# Reading a nanobody interface on a ProQ/FINO family protein

The surface this nanobody covers is a patch of helices and loops, largely hydrophobic with charged residues among them, on a ProQ/FINO family protein from Arsenophonus. All structures here are computed, and every effect on binding is judged from those models rather than measured.

Target: LESPKPLKVGIGKDIRKMIAEKGLDIPNSQISTGLMAYTQTEAYQKSLVEFSSRFNLDGLVDGEVTDKQRERAKKKLDELQASK

Starting nanobody: QVQLVESGGGSVQAGGSLRLSCAASGRVSGILLMAWFRQAPGKERENVAVIFEFIGFTYYAESVKGRFTISRDNAKNTVYLQMNSLKPEDTAVYYCAAVSFGPYPSSKRDTFDYWGQGTQVTVSS

Backbone model:
């Protein structure tokens, strides 16, 4: 029941690096598809409106959510709510 | 340190379903991802599914894709593996495993930091 937090810009590269370091055989395309699906959820978009910081894989602050990015997230949320 | 305990294994006829649970305790706030592995007699241990704790991303091995679902209940610190349409080839000991940040940063590439004791799944034809 944890709510999402905004992810570091470029976190996909970090995910692929960690997966390789742990010897997992996960295709890059599946990583990209999963990350895209996750970031397009209503819950994730709400986090972009709510938080000012972005977080890396260790849960530490790594970057920020800009006003422009927050406005795009608000528009996306409106679209998601309209389709309910 | 993190302790992982699997449950839910057992015997089932081909085509049946089982739900495995992996309860995590200890310093669970440091867990980055959790995974299910399995090992059949005479074979090497293989990854079955992965769930990333922080971002909710999931991955499945091709042999189980569409039949198995990994999920998490944060309130119970528990990860599940729902196994549907089971086949005799799914017979194995299933292990829960976790990667954490912090004191175990230099494990070999194919080594997870924490492992459960395993739970047997037997699928008869």
């Amino acid at each position: 029941l944890e709510s999402p937090k905004p992810l570091k810009v470029g976190i996909g590269k970090d995910i692929r690096k960690m997966i390789a370091e742990k010897g997992l055989d996960i295709p890059n395309s599946q990583i990209s598809t999963g990350l895209m699906a996750y970031t397009q959820t209503e819950a994730y978009q709400k986090s972009l409106v709510e938080f000012s910081s972005r977080f890396n894989l260790d849960g530490l602050v790594d970057g920020e959510v800009t006003d422009k990015q927050r406005e795009r997230a608000k528009k996306k949320l409106d679209e998601l709510q309209a389709s309910k | 340190q993190v302790q992982l305990v699997e449950s839910g294994g057992g015997s089932v006829q081909a085509g049946g379903s089982l739900r495995l649970s992996c309860a995590a305790s200890g310093r669970v706030s440091g867990i980055l991802l959790m995974a299910w592995f399995r090992q059949a007699p005479g074979k090497e241990r293989e990854n079955v599914a992965v769930i990333f704790e922080f971002i909710g991303f999931t991955y499945y091995a091709e042999s189980v894709k569409g039949r198995f679902t990994i999920s998490r209940d944060n309130a119970k610190n528990t990860v599940y593996l729902q196994m549907n349409s089971l086949k005799p080839e799914d017979t194995a000991v299933y292990y829960c495993a976790a990667v954490s940040f912090g004191p175990y940063p230099s494990s070999k590439r194919d080594t997870f930091d924490y492992w459960g004791q395993g739970t047997q799944v037997t699928v008869s034809s």

Numbering runs sequentially along each chain, not by an antibody scheme. Target residues are always labelled as such; all others belong to the binder.

At the start, CDR2 lays F52, I55 and F57 against a hydrophobic stretch that includes target I15, I19, I31 and Y38, while CDR3 reaches target K22, L24 and D58. Each candidate is made from the running best and compared with it.

## E53Y

E53, in CDR2, only grazes target E2. The E53Y form is predicted to grip the target just as tightly, so the starting design stays. The tyrosine cannot be placed with confidence, which leaves no structural explanation.

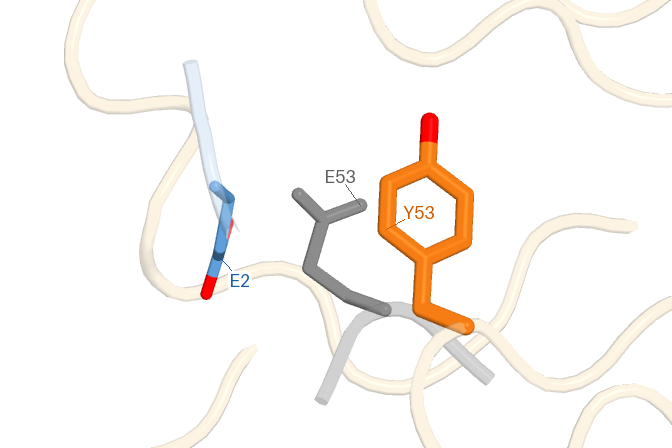
E53Y near target E2, with the old side chain gray, the new one orange and target residues blue. Each close-up shows one of several predicted models, with close polar atoms joined by dashes; only those that persist from model to model count as bonds in the text.

## F101K

F101, in CDR3, rests against target D58. Our model suggests that F101K enhances recognition of the target, and it becomes the running best. The lysine only brushes target D58, but framework F37 now meets target L24, and D110 forms a backbone hydrogen bond with target E21. A positive side chain probably suits this acidic neighbour better than a ring does, even without a salt bridge.

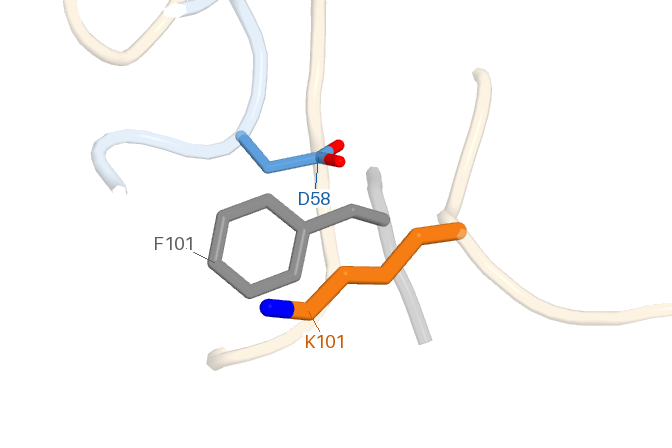
F101K beside target D58.

## F57P

F57, in CDR2, lies against target G34 in a helix. In this binder, F57P is predicted to reduce binding, and it is dropped. The proline's placement is uncertain. Losing the broad ring and constraining the backbone could each contribute.

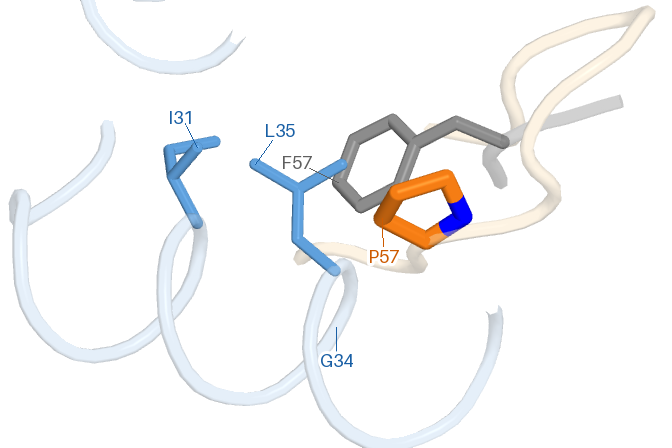
F57P with target I31, G34 and L35.

## D110Y and T111A

These CDR3 residues make backbone hydrogen bonds, D110 with target E21 and T111 with target K22. D110Y with T111A: a worse binder by prediction, so neither is kept. Both bonds disappear, leaving faint contacts around target K22 and G23. Side chains can evidently influence backbone pairing, perhaps through loop shape, though either change could be responsible.

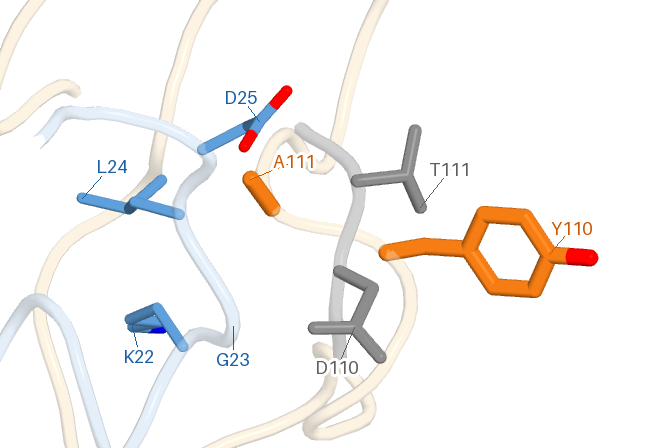
D110Y and T111A near target K22, G23, L24 and D25, with the old binder laid onto the new pose.

## P105R

P105, in CDR3, has no consistent contact with the target. Of the two, the running best and the P105R variant, the better predicted binder is the variant, which takes over. The arginine lies along target K22 and forms a salt bridge with target D58. Elsewhere, V50 gains target L24, and Y59 engages target P27 and the backbone of target D25. Arginine's length and charge probably let an idle position reach an acidic partner.

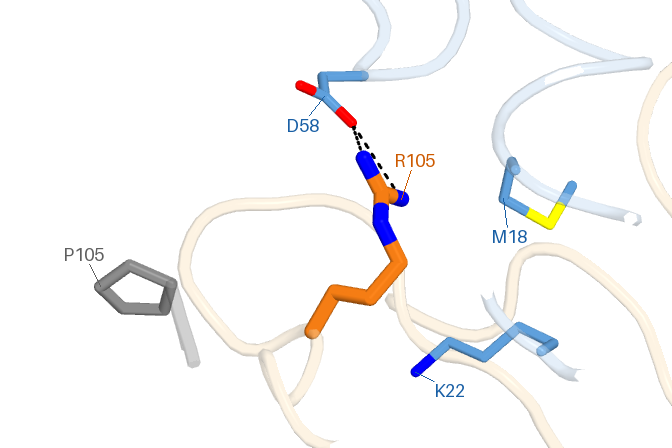
P105R with target M18, K22 and D58, with the old binder laid onto the new pose.

## F54L and I55L

In CDR2, F54 touches target L7 and L57, and I55 touches target L35 and Y38. The doubly changed form is expected to grip just as tightly, and the running best stands. L55 keeps both partners, L54 keeps only target L7, and F52 loses target I19. Leucines seem to preserve enough hydrophobic contact here.

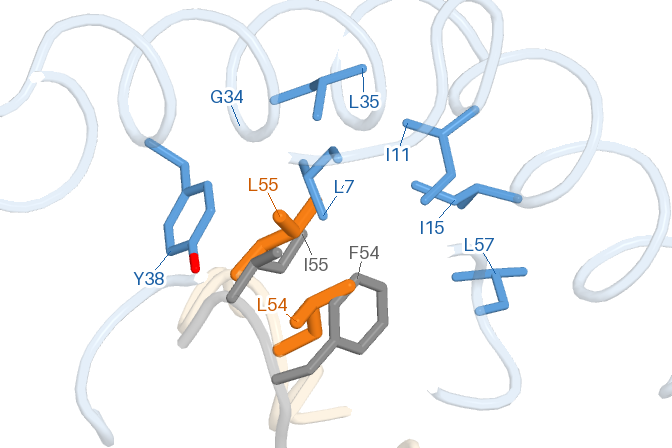
F54L and I55L among target L7, I11, I15, G34, L35, Y38 and L57.

## F52Y

F52, in CDR2, nestles against target I15, I19 and I26. Our model suggests that F52Y hinders recognition, so it is set aside. The tyrosine loses target I26 and F54 loses target L57, although D110 gains a hydrogen bond to the backbone of target G23. The added hydroxyl probably brings unwelcome bulk and polarity among the isoleucines.

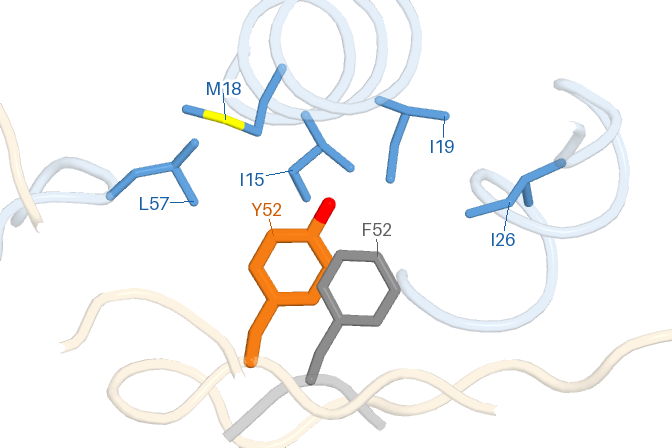
F52Y with target I15, M18, I19, I26 and L57.

## V99W and T111Y

In CDR3, V99 sits against target K22, which T111 only skims in this model. In this binder, the pair is predicted to reduce binding sharply, and it is discarded. W99 spreads over target M18, E21 and K22, while Y111 finds no lasting partner. The whole binder shifts, gaining some contacts but breaking those of I55 with target Y38, F57 with target Q30 and Y59 with target D25. The added bulk likely displaces CDR2 from its seat.

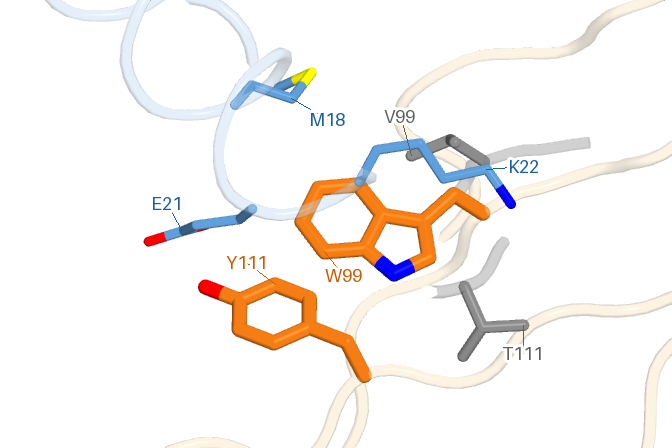
V99W and T111Y near target M18, E21 and K22.

## F52L

F52 still contacts target I15, I19 and I26. F52L: a better binder by prediction, and the new running best. The leucine touches only target I15, and D113 loses its salt bridge to target K22. However, L33 gains target L24, V50 gains target I26, and D110 bonds to the backbone of target G23. Read alongside F52Y, this suggests that a smaller nonpolar side chain lets its neighbours settle closer.

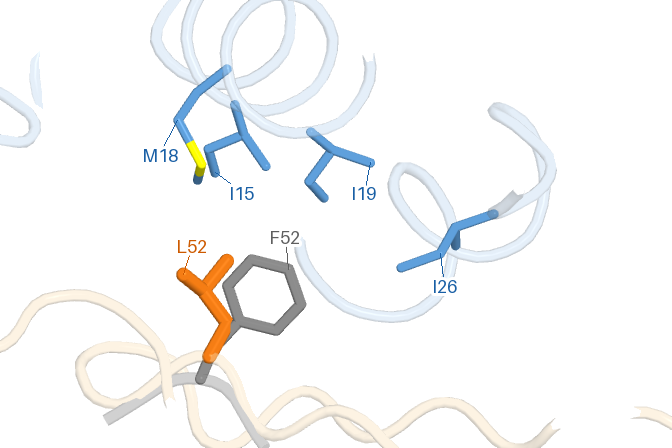
F52L with target I15, M18, I19 and I26.

## F54Y

F54 now contacts target L7, I11, I15 and L57, and its backbone bonds to target Y38. Between the running best and F54Y, the model prefers the running best, which stays. The tyrosine forms hydrogen bonds to the backbone of target F55 and N56, but gives up target I15 and the bond to target Y38. Satisfying the hydroxyl may pull the residue out of a better position.

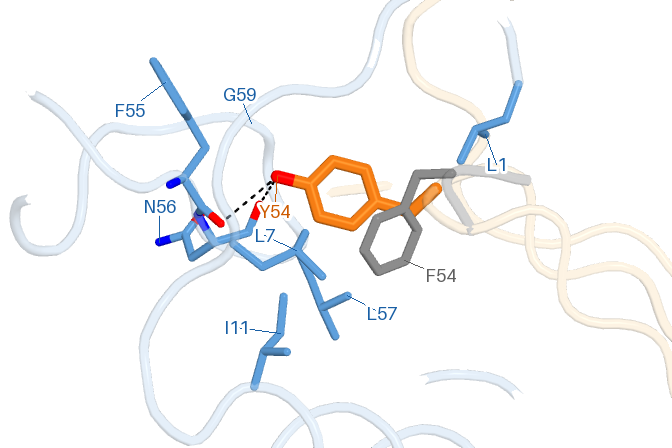
F54Y with target L1, L7, I11, F55, N56, L57 and G59.

## F54L and G56D

F54 holds those same contacts, while G56, also in CDR2, has no stable partner. The form with both changes is predicted to grip more tightly, and both are carried forward. L54 retains target L7, L57 and the backbone bond to target Y38, and D56 now leans on that tyrosine. I55 gains target I15, while Y59 loses target P27. Closer packing around target Y38 may explain the gain, but neither change was tested alone.

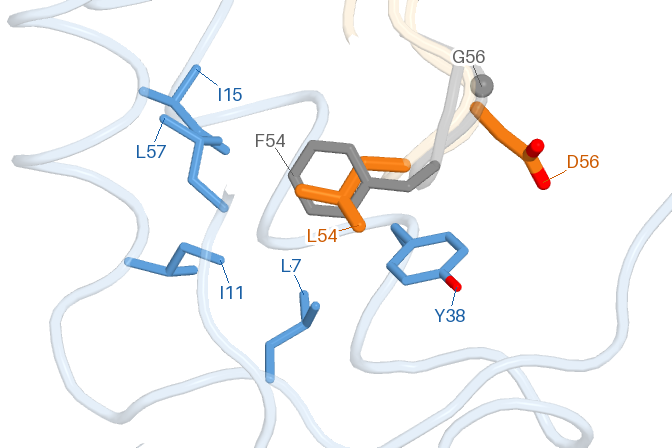
F54L and G56D with target L7, I11, I15, Y38 and L57.

## E53T

E53 now lightly brushes target L1. Our model suggests that E53T does not affect recognition, so the glutamate remains. The threonine makes no regular contact. As with E53Y, the result suggests that this position contributes little.

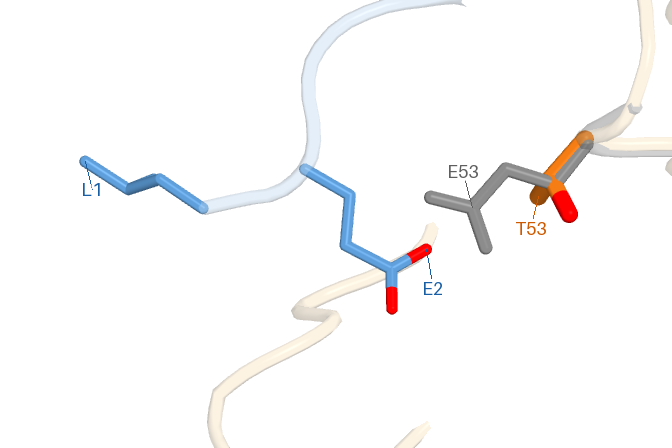
E53T near target L1 and E2.

## F57L and R105S

F57 covers target I26, Q30 and I31, while R105 lies along target K22 and pairs with target D58. In this binder, the two changes are expected to reduce binding, and neither is kept. L57 barely reaches target Q30 and I31, and S105 trades the salt bridge for a hydrogen bond to target K22. D110 and T111 also lose hydrogen bonds, though D113 regains its salt bridge. Both replacements may simply be too short.

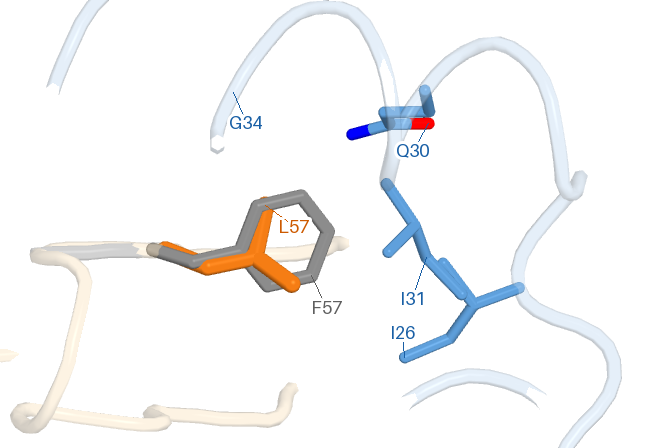
F57L with target I26, Q30, I31 and G34.

## L32R and R105Q

L32, in CDR1, touches target M18 and L57, and R105 contacts target K22 and D58. L32R with R105Q: a weaker predicted binder, so the running best holds. R32 keeps the leucine's partners and takes over the salt bridge to target D58, while Q105 only grazes target M18 and K22. Some contacts appear elsewhere, but L33, I55 and D56 each lose one. Supplying the charge from CDR1 apparently does not make up for these losses.

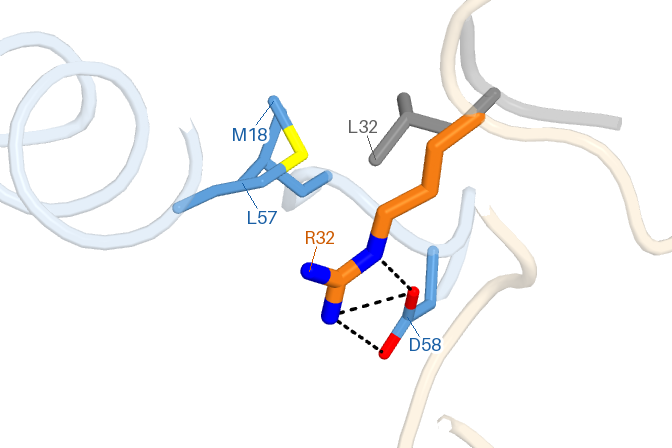
L32R with target M18, L57 and D58.

## I55S and T111S

I55 fits against target I15, L35 and Y38, and the backbone of T111 bonds to target K22. Of the running best and this variant, the running best is by far the better predicted binder, and it stays. S111 preserves its bond, but S55 keeps only target Y38, which D56 no longer touches. Lost hydrophobic packing at position 55 is the likelier cause, although the changes were not separated.

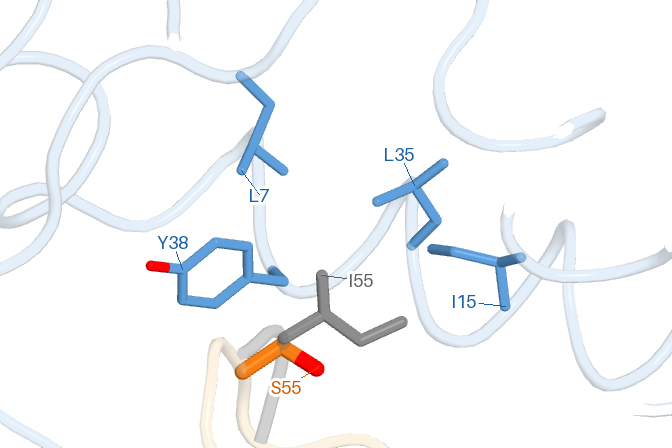
I55S with target L7, I15, L35 and Y38.

## D56F

D56 rests on target Y38. The D56F form is predicted to grip just as tightly, so the aspartate stays. The ring keeps target Y38 and adds target L1. Such different side chains faring alike suggests that negative charge is not essential here.

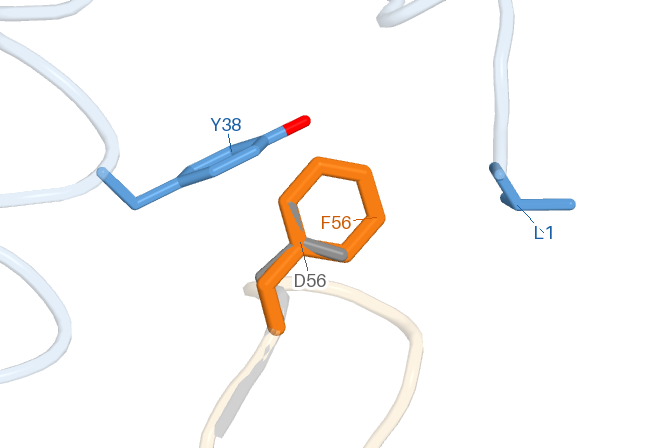
D56F with target L1 and Y38.

## The resulting design

The best design carries F52L, F54L, G56D, F101K and P105R. It is predicted to bind far better than the start, with a confidently modelled interface.

Final nanobody: QVQLVESGGGSVQAGGSLRLSCAASGRVSGILLMAWFRQAPGKERENVAVILELIDFTYYAESVKGRFTISRDNAKNTVYLQMNSLKPEDTAVYYCAAVSKGPYRSSKRDTFDYWGQGTQVTVSS

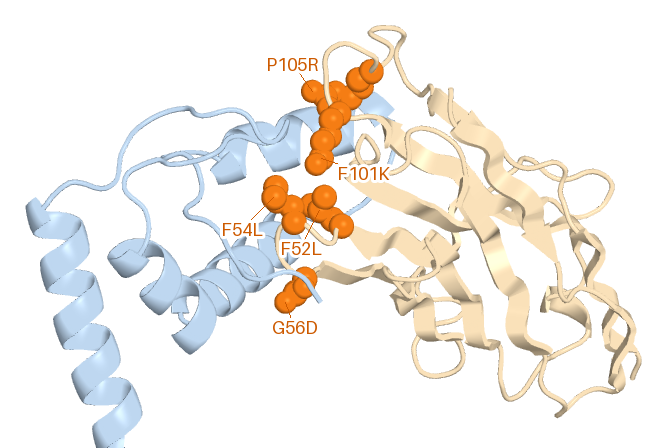
The final complex, with the target pale blue, the binder pale orange and side chains that differ from the start as orange spheres.

## What this target wants

The predictions favor a hydrophobic CDR2. Leucine suits position 52 against target I15 and serves at 54 against target L7 and L57. Position 55 appears to need isoleucine or leucine against target L35 and Y38, and phenylalanine at 57 covers target I26, Q30 and I31. L32, L33, V50 and F112 extend the packing over target M18, L24 and I26. Position 56 accepts aspartate or phenylalanine against target Y38, and 53 is tolerant.

In CDR3, the models favor positive charge near target D58, with lysine at 101 and a salt-bridging arginine at 105. They also favor keeping the hydrogen bonds of D110 and T111 with target E21, K22 and G23.

They disfavor tyrosine at 52 or 54 and proline at 57. On the less direct evidence of paired changes, they also argue against serine at 55, shorter side chains at 57 or 105, and large aromatics at 99, 110 or 111.